# Editing a minibinder against a Solobacterium PRD domain-containing protein

Target sequence: MIDKNSIIERLDILREANIISPTVRKKSELVVNRFLDISDDFDQEKMDVFCVHLAIALSRVEKGECESETDENIVAEIKKNGNYNEASKILNEIEDLFQMEIPEGEKILLLIHICNLLER

Starting binder: SPGEERIRRILEQLKALLKKHKAEIPDSSVSYAFHLSVLENLLFVAAAARKSGREKARDLALERAETLKRDLAKGYPDKEQIRALIREIEELRQ

Folding the sequences together gives this model.
């Protein structure tokens, strides 16, 4: 079972230091809530690391400072991952939830993280 | 203080996580993304510590980030993201 307080503590540190905006802090928590609704069997440590990365990625999208380039070898590798299709669906849901388009470079990094979470 | 205890707790958790994965530095996209994200976590903890005047916590986070950065550079010497993080480490030392 995931301890959500561990995640909130990390998001609050980033918010208090003004590393992420209030909007990003809220969006990050909403995404976390969706993951917790999907399953309570996720690895705590993977969730903790993912949530910080998610918050930072959303901050980059908000600022227009996103990674636009991709590594073709990484893209090919992640598409072979058995969880790729499920991770892609989850990422599409995140984009729909916030009505945003995440640049390709950020999507690849998020997909890698989501695939890692799904490997339970 | 409560703020310092939170930062130290997070740093100990990140240290334990890296130890759990042993000396593995990445042989797959999943392992690379995981370790890169731990590095990003360390740097943002350092930035938060710096902004709040917690210099010892900042230095500890940077020391651990430097060690992880060297390991990542050995496994992935040409990754642009690692180069960007090197610059960030140097800025946070100021």
């Amino acid at each position: 079972m995931i301890d959500k307080n561990s995640i909130i503590e990390r998001l609050d540190i980033l918010r208090e230091a003004n590393i992420i905006s209030p909007t990003v802090r809220k969006k990050s928590e909403l995404v976390v809530n969706r993951f917790l609704d999907i399953s309570d069997d996720f690895d705590q440590e993977k969730m903790d690391v993912f949530c910080v990365h998610l918050a930072i990625a959303l901050s980059r999208v908000e600022k227009g400072e996103c990674e636009s380039e991709t590594d073709e070898n990484i893209v090919a590798e992640i598409k072979k991952n058995g969880n790729y299709n499920e991770a892609s669906k989850i990422l599409n849901e995140i984009e729909d939830l916030f009505q945003m388009e995440i640049p390709e470079g950020e999507k690849i990094l998020l997909l890698i993280h989501i695939c890692n979470l799904l490997e339970r | 203080s409560p703020g310092e205890e939170r930062i130290r707790r997070i740093l100990e958790q990140l240290k334990a996580l890296l130890k759990k994965h042993k000396a593995e530095i990445p042989d797959s996209s999943v392992s690379y993304a995981f370790h890169l994200s731990v590095l990003e976590n360390l740097l943002f903890v350092a930035a938060a510590a710096r902004k709040s005047g917690r210099e010892k916590a900042r230095d500890l986070a940077l020391e651990r980030a430097e060690t992880l950065k060297r390991d990542l550079a050995k496994g992935y010497p040409d990754k642009e993201q690692i180069r960007a993080l090197i610059r960030e480490i140097e800025e946070l030392r100021q």

Every structure and outcome here is a computational prediction, with no experiment to confirm it.

## The target-facing sides of binder helices 1 and 2

Would changing binder arginine 9 to phenylalanine and alanine 48 to proline be a gain or a loss for binding?

Result: A large predicted loss against the starting design, our first parent. In helix 1, binder Arg9 forms a salt bridge with target Glu9, which phenylalanine cannot do. Binder Ala48 only grazes the target, but proline there could distort helix 2. The variant has no reliable placement on the target, so both explanations are inferences.

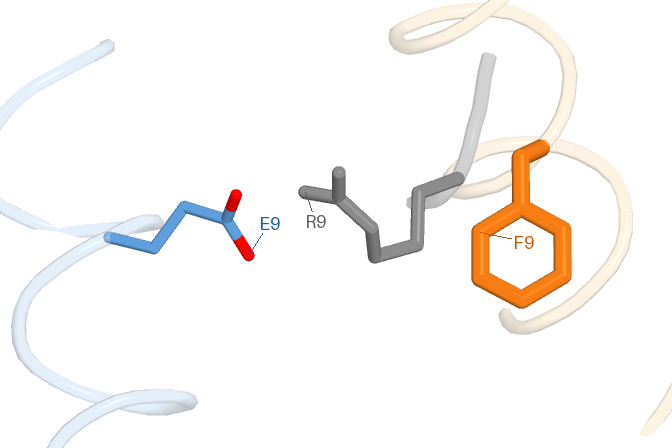
Arginine 9 to phenylalanine near target Glu9, overlaid on the parent's pose, with the old side chain gray, the new one orange and target residues blue. In every panel, a dashed line is a polar contact in that particular model; some don't hold up in repeat predictions, and the text doesn't count them.

Are isoleucine 10 to leucine and glutamate 40 to aspartate tolerated in the binder without loss of affinity?

Result: No, predicted affinity falls sharply. In the parent, Ile10 lies against target Arg10, and Glu40 in helix 2 hydrogen-bonds to target His53. Altered branching or a shorter acid may spoil the fit, though the modelled complex is too uncertain to show how.

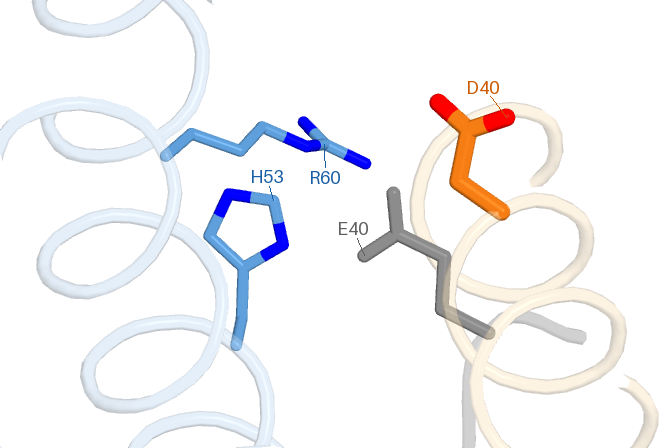
Glutamate 40 to aspartate, with target His53 and Arg60.

Say we engineer leucine 17 to glutamine and glutamate 40 to valine into the binder. Gain, loss, or no real change?

Result: A predicted loss, with no dependable pose. Binder Leu17, in helix 1, rests against target Glu45, and glutamine is less hydrophobic. Valine cannot make the hydrogen bond to target His53. Either edit could be responsible.

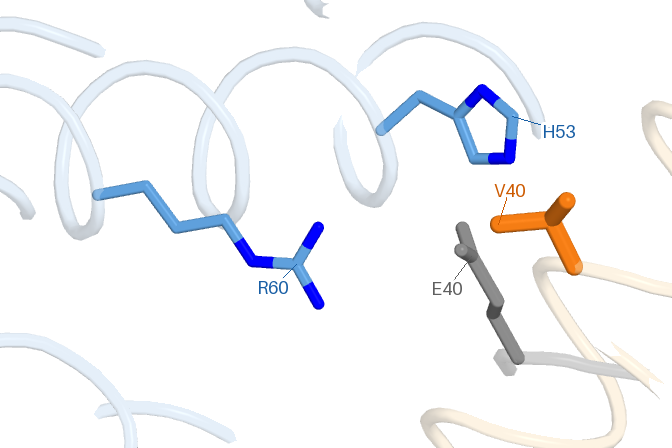
Glutamate 40 to valine, with target His53 and Arg60.

Would a variant with arginine 9 to glutamine and phenylalanine 44 to tyrosine be preferred over the parent?

Result: No, the parent is predicted to bind better. Glutamine gives up the salt bridge to target Glu9. Binder Phe44, in helix 2, meets target Leu14, Ile19 and Ile56, while tyrosine keeps only the isoleucines, perhaps because its hydroxyl suits this oily patch poorly. Binder Val30 also loses contact with target Asn116.

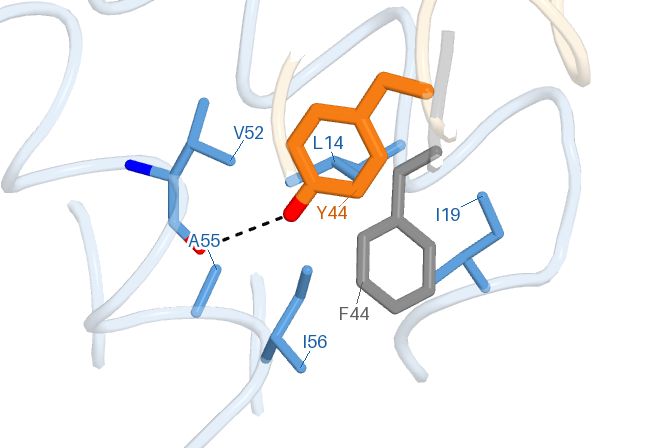
Phenylalanine 44 to tyrosine, among target Leu14, Ile19, Val52, Ala55 and Ile56.

Is it true that changing binder arginine 6 to leucine and phenylalanine 34 to serine would leave binding unaffected?

Result: No, predicted binding drops steeply. Binder Arg6, in helix 1, touches target Glu9 and Ile13 and pairs with target Glu16 through a charge that leucine lacks. Binder Phe34 only brushes the target, though its ring might support helix 2. No trustworthy pose emerges to test these ideas.

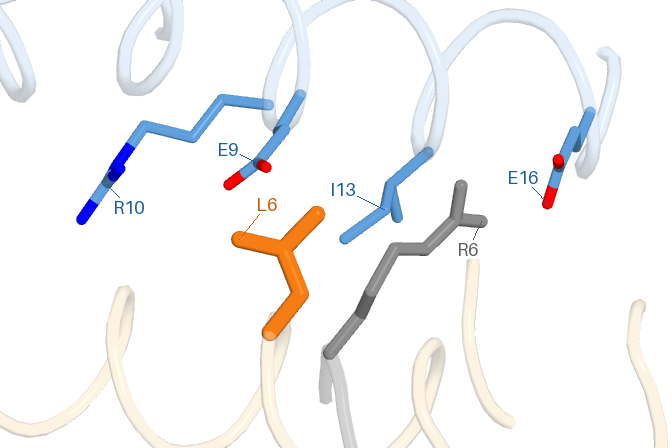
Arginine 6 to leucine, with target Glu9, Arg10, Ile13 and Glu16.

## Around target Glu45, Val49 and Val52

Would changing binder alanine 33 to valine and asparagine 41 to valine be a gain or a loss?

Result: A large predicted loss. In the parent's helix 2, Ala33 sits against target Ile112 and Asn41 against target Val52. Valine branches close to the backbone and may crowd these sites or weaken the helix, but the variant's own contacts remain uncertain.

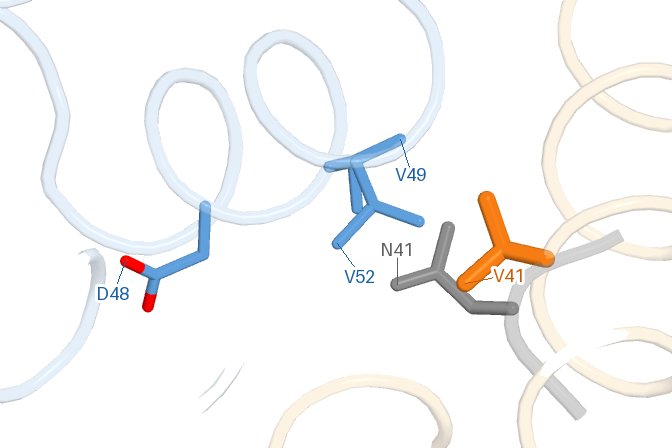
Asparagine 41 to valine, with target Asp48, Val49 and Val52.

Does the binder tolerate glutamate 5 to alanine and asparagine 41 to serine without losing affinity?

Result: Yes, and predicted affinity even improves, making this the new parent. Binder position 5, in helix 1, has no steady target contact before or after, and Ser41 only skims target Val49, Val52 and His53.

The binder shifts, however. Its Ser28 gains a hydrogen bond to target Glu77, and its Ser29 trades packing against Glu77 for target Asn73 and Ile74. Binder Val30 and Ala33 leave target Asn116 and Ile112. The smaller serine may permit this reseating, though neither edit is tested alone.

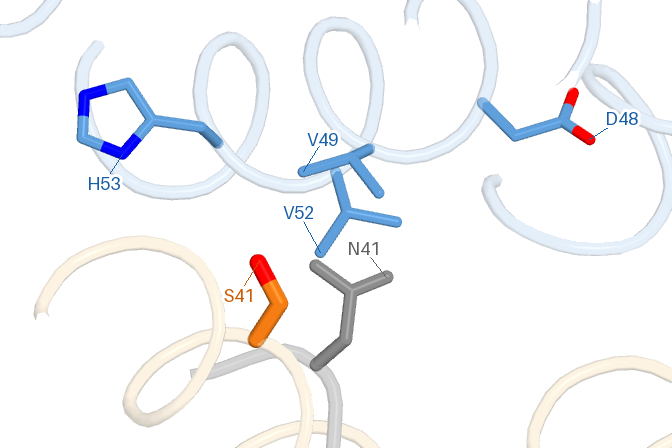
Asparagine 41 to serine, with target Asp48, Val49, Val52 and His53.

Say we put leucine 17 to phenylalanine and serine 52 to leucine into the binder. Gain, loss, or no real change?

Result: A large predicted gain, and both edits carry forward. Binder Phe17 keeps leucine's contacts with target Glu45 and Val49 and adds target Lys46. In helix 2, binder Ser52 hardly reaches target Ala17, whereas Leu52 lies against both it and target Glu16.

Binder Lys51 also gains target Ile19. Added nonpolar burial plausibly outweighs the contacts lost, those of binder Ser37 with target His53 and His113 and of binder Lys79 with target Asp71.

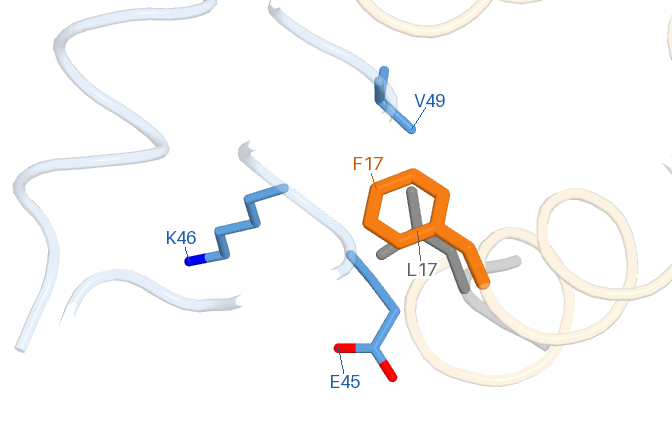
Leucine 17 to phenylalanine, with target Glu45, Lys46 and Val49.

Would a variant with phenylalanine 17 to lysine and glutamate 40 to tryptophan engage the target better than the parent?

Result: No, the parent is predicted to bind far better, and the variant cannot be placed with confidence. Lysine replaces the ring with a positive charge near target Lys46 and Val49. Binder Glu40 now forms a salt bridge with target Arg60, which bulky, neutral tryptophan cannot supply. Both edits may contribute.

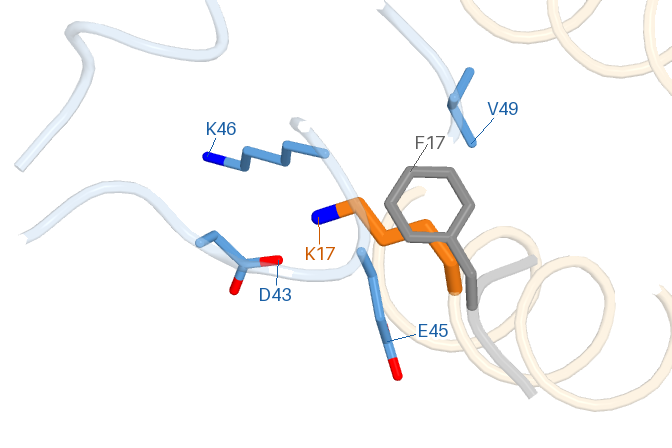
Phenylalanine 17 to lysine, with target Asp43, Glu45, Lys46 and Val49.

Is it true that changing binder glutamine 13 to tyrosine and phenylalanine 34 to threonine would leave binding unaffected?

Result: No, computed binding drops greatly. In helix 1, binder Gln13 hydrogen-bonds to target Arg10; tyrosine instead bonds to the backbone of target Glu45 and touches target Val49. Binder Phe34, by now nestled against target Ile112 and His113, gives way to a threonine that scarcely reaches target Asn116. The new contacts apparently fail to compensate for the old.

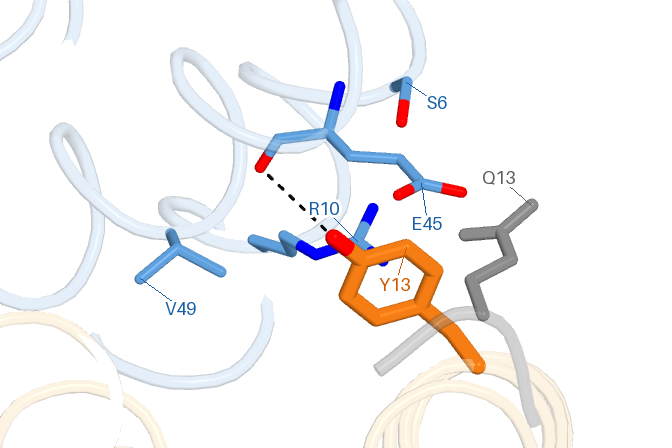
Glutamine 13 to tyrosine, with target Ser6, Arg10, Glu45 and Val49.

## The binder's outer surface and its contacts near target Ile13

Would changing binder arginine 54 to alanine and glutamate 91 to arginine be a gain or a loss?

Result: A predicted gain, and this variant becomes the parent. Neither binder position 54, in a loop, nor 91, in helix 4, holds a steady target contact before or after. Binder Arg6 and Ile10 even lose their packing against target Glu9 and Ile13, respectively. The contacts do not explain this improvement.

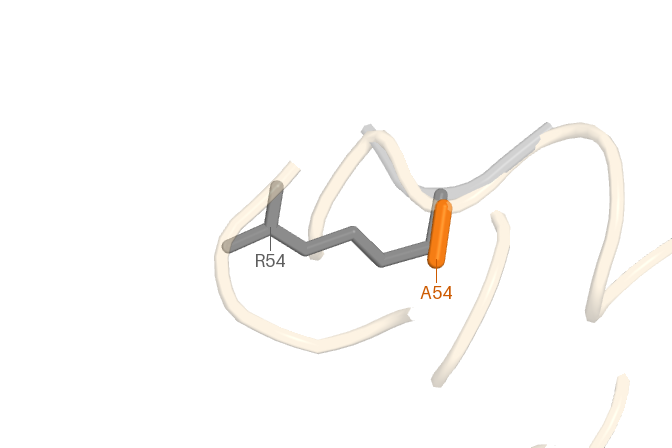
Arginine 54 to alanine, with no target residue close enough to draw.

Are arginine 6 to histidine and serine 37 to glutamine tolerated in the binder without loss of affinity?

Result: No, much predicted affinity is lost. In helix 2, binder Gln37 keeps the hydrogen bond that serine makes to target His113 in this parent, and adds bonds to target His53 and Leu109. Binder His6 touches target Glu9 and Ile13 but lacks the salt bridge to target Glu16. Despite the extra contacts, the missing charge or the larger residue at 37 may be costly.

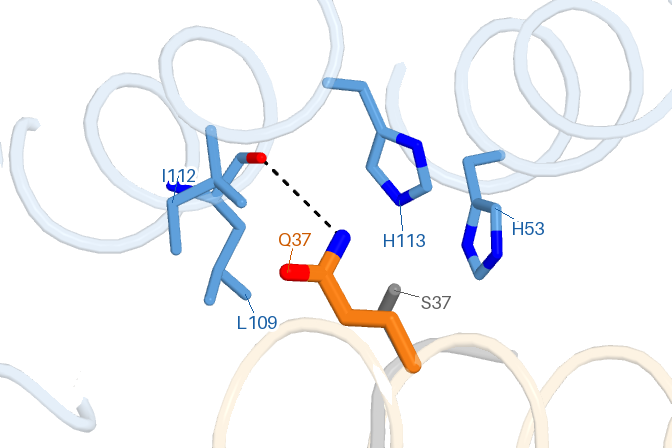
Serine 37 to glutamine, with target His53, Leu109, Ile112 and His113.

Say we engineer isoleucine 7 to aspartate and aspartate 59 to glutamate into the binder. Gain, loss, or no real change?

Result: A large predicted loss, leaving the pose unresolved. Binder Ile7, in helix 1, makes hydrophobic contact with target Ile13, while binder Asp59, in helix 3, has no steady target partner. A charge beside that nonpolar target residue seems the likelier cause, although it is not isolated.

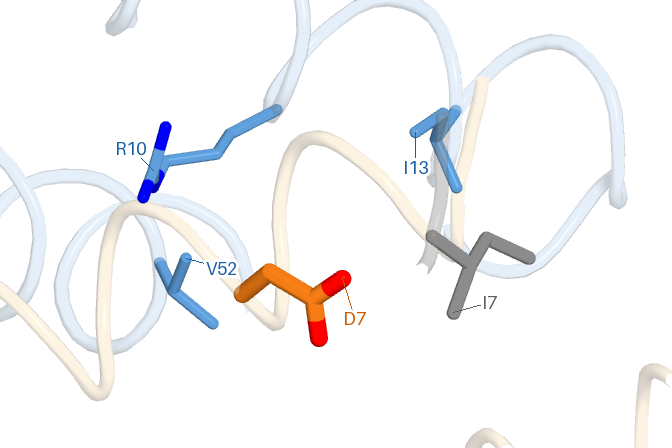
Isoleucine 7 to aspartate, overlaid on the parent's pose, with target Arg10, Ile13 and Val52.

## Binder helix 2 and the loop before it

Would a variant with serine 28 to histidine and alanine 47 to aspartate be preferred over the parent?

Result: No; predicted binding is about the same, so the parent stays. In the loop, binder His28 exchanges serine's hydrogen bond to target Glu77 for one to target Asp71, and touches target Asn73. Binder Asp47 meets target Ile19 more fully than alanine does, while binder Ser29 loses target Ile74 and Glu77. These gains and losses may cancel.

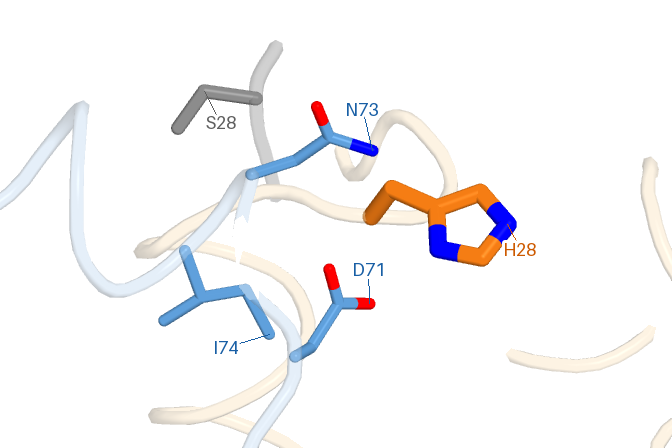
Serine 28 to histidine, with the parent overlaid on the new pose beside target Asp71, Asn73 and Ile74.

Is it true that changing binder serine 41 to asparagine and glutamine 81 to aspartate would leave binding unaffected?

Result: No, modelled binding falls a long way. The restored binder Asn41 hydrogen-bonds to the backbone of target Val49, but binder Lys51 and Leu52 lose target Ile19 and Ala17, respectively. Binder position 81, in helix 4, has no steady target contact in either form. The larger residue at 41 may lift the end of helix 2, though the added acid could also matter.

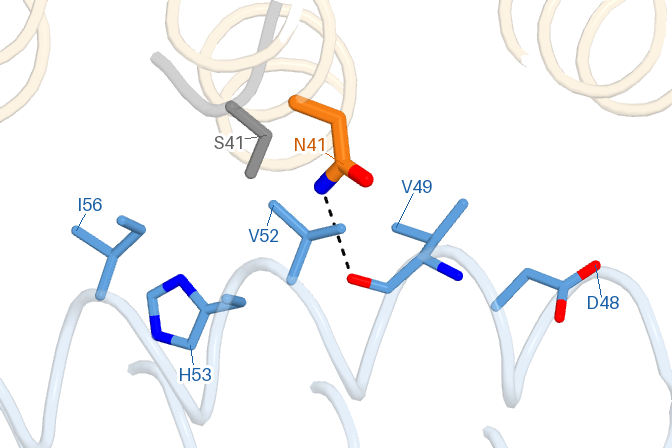
Serine 41 to asparagine, with target Asp48, Val49, Val52, His53 and Ile56.

Would changing binder serine 41 to leucine and leucine 52 to tyrosine be a gain or a loss?

Result: A large predicted loss. Binder Leu41 touches target Val49 as well as Val52. Binder Tyr52 hydrogen-bonds to target Glu16 but gives up leucine's packing against it and target Ala17, and binder Lys51 again loses target Ile19. Extra bulk at either position may keep helix 2 from sitting as well.

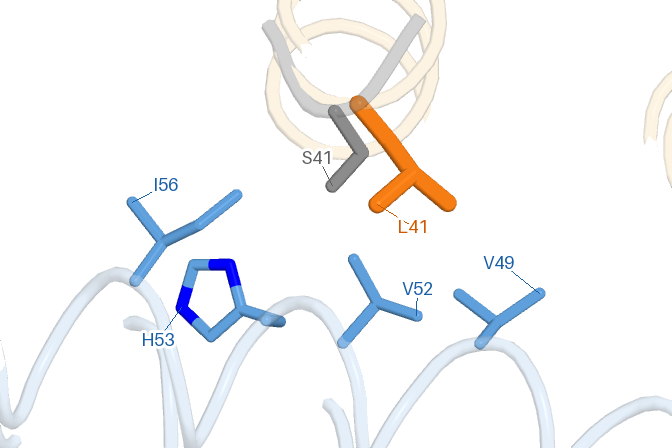
Serine 41 to leucine, with target Val49, Val52, His53 and Ile56.

## The whole interface

The best design carries Ala5, Phe17, Ser41, Leu52, Ala54 and Arg91. It has a confidently modelled interface and is predicted to bind far better than the start.

Final binder: SPGEARIRRILEQLKAFLKKHKAEIPDSSVSYAFHLSVLESLLFVAAAARKLGAEKARDLALERAETLKRDLAKGYPDKEQIRALIREIERLRQ

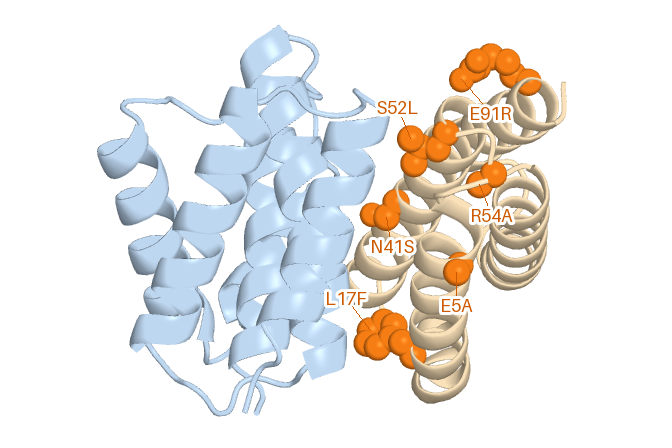
The final complex, with the target pale blue, the binder pale orange and side chains that differ from the start as orange spheres.

What does this target want? Because the edits come in pairs, preferences at single positions are inferences. On binder helix 1, the predictions favor positive Arg6, Arg9 and Lys20 opposite target Glu16, Glu9 and Glu45. Between them, the binder offers hydrophobic Ile7 to target Ile13, Ile10 and hydrogen-bonding Gln13 to target Arg10, and aromatic Phe17 to target Glu45 and Val49.

Along binder helix 2, they favor Phe34 against target Ile112 and His113, small polar Ser37 and Ser41 by target His113 and Val52, and acidic Glu40 reaching target Arg60. Nonpolar binder Phe44 covers target Ile19 and Ile56, and binder Leu52 covers target Glu16 and Ala17. Binder residues 28 to 30 hydrogen-bond to target Glu77, with some apparent room for variation.

The predictions argue against removing the salt bridges, enlarging binder positions 37 or 41, putting charged or polar groups at 7, 17, 34 or 44, or placing proline within helix 2. Extra contacts alone do not ensure better predicted binding.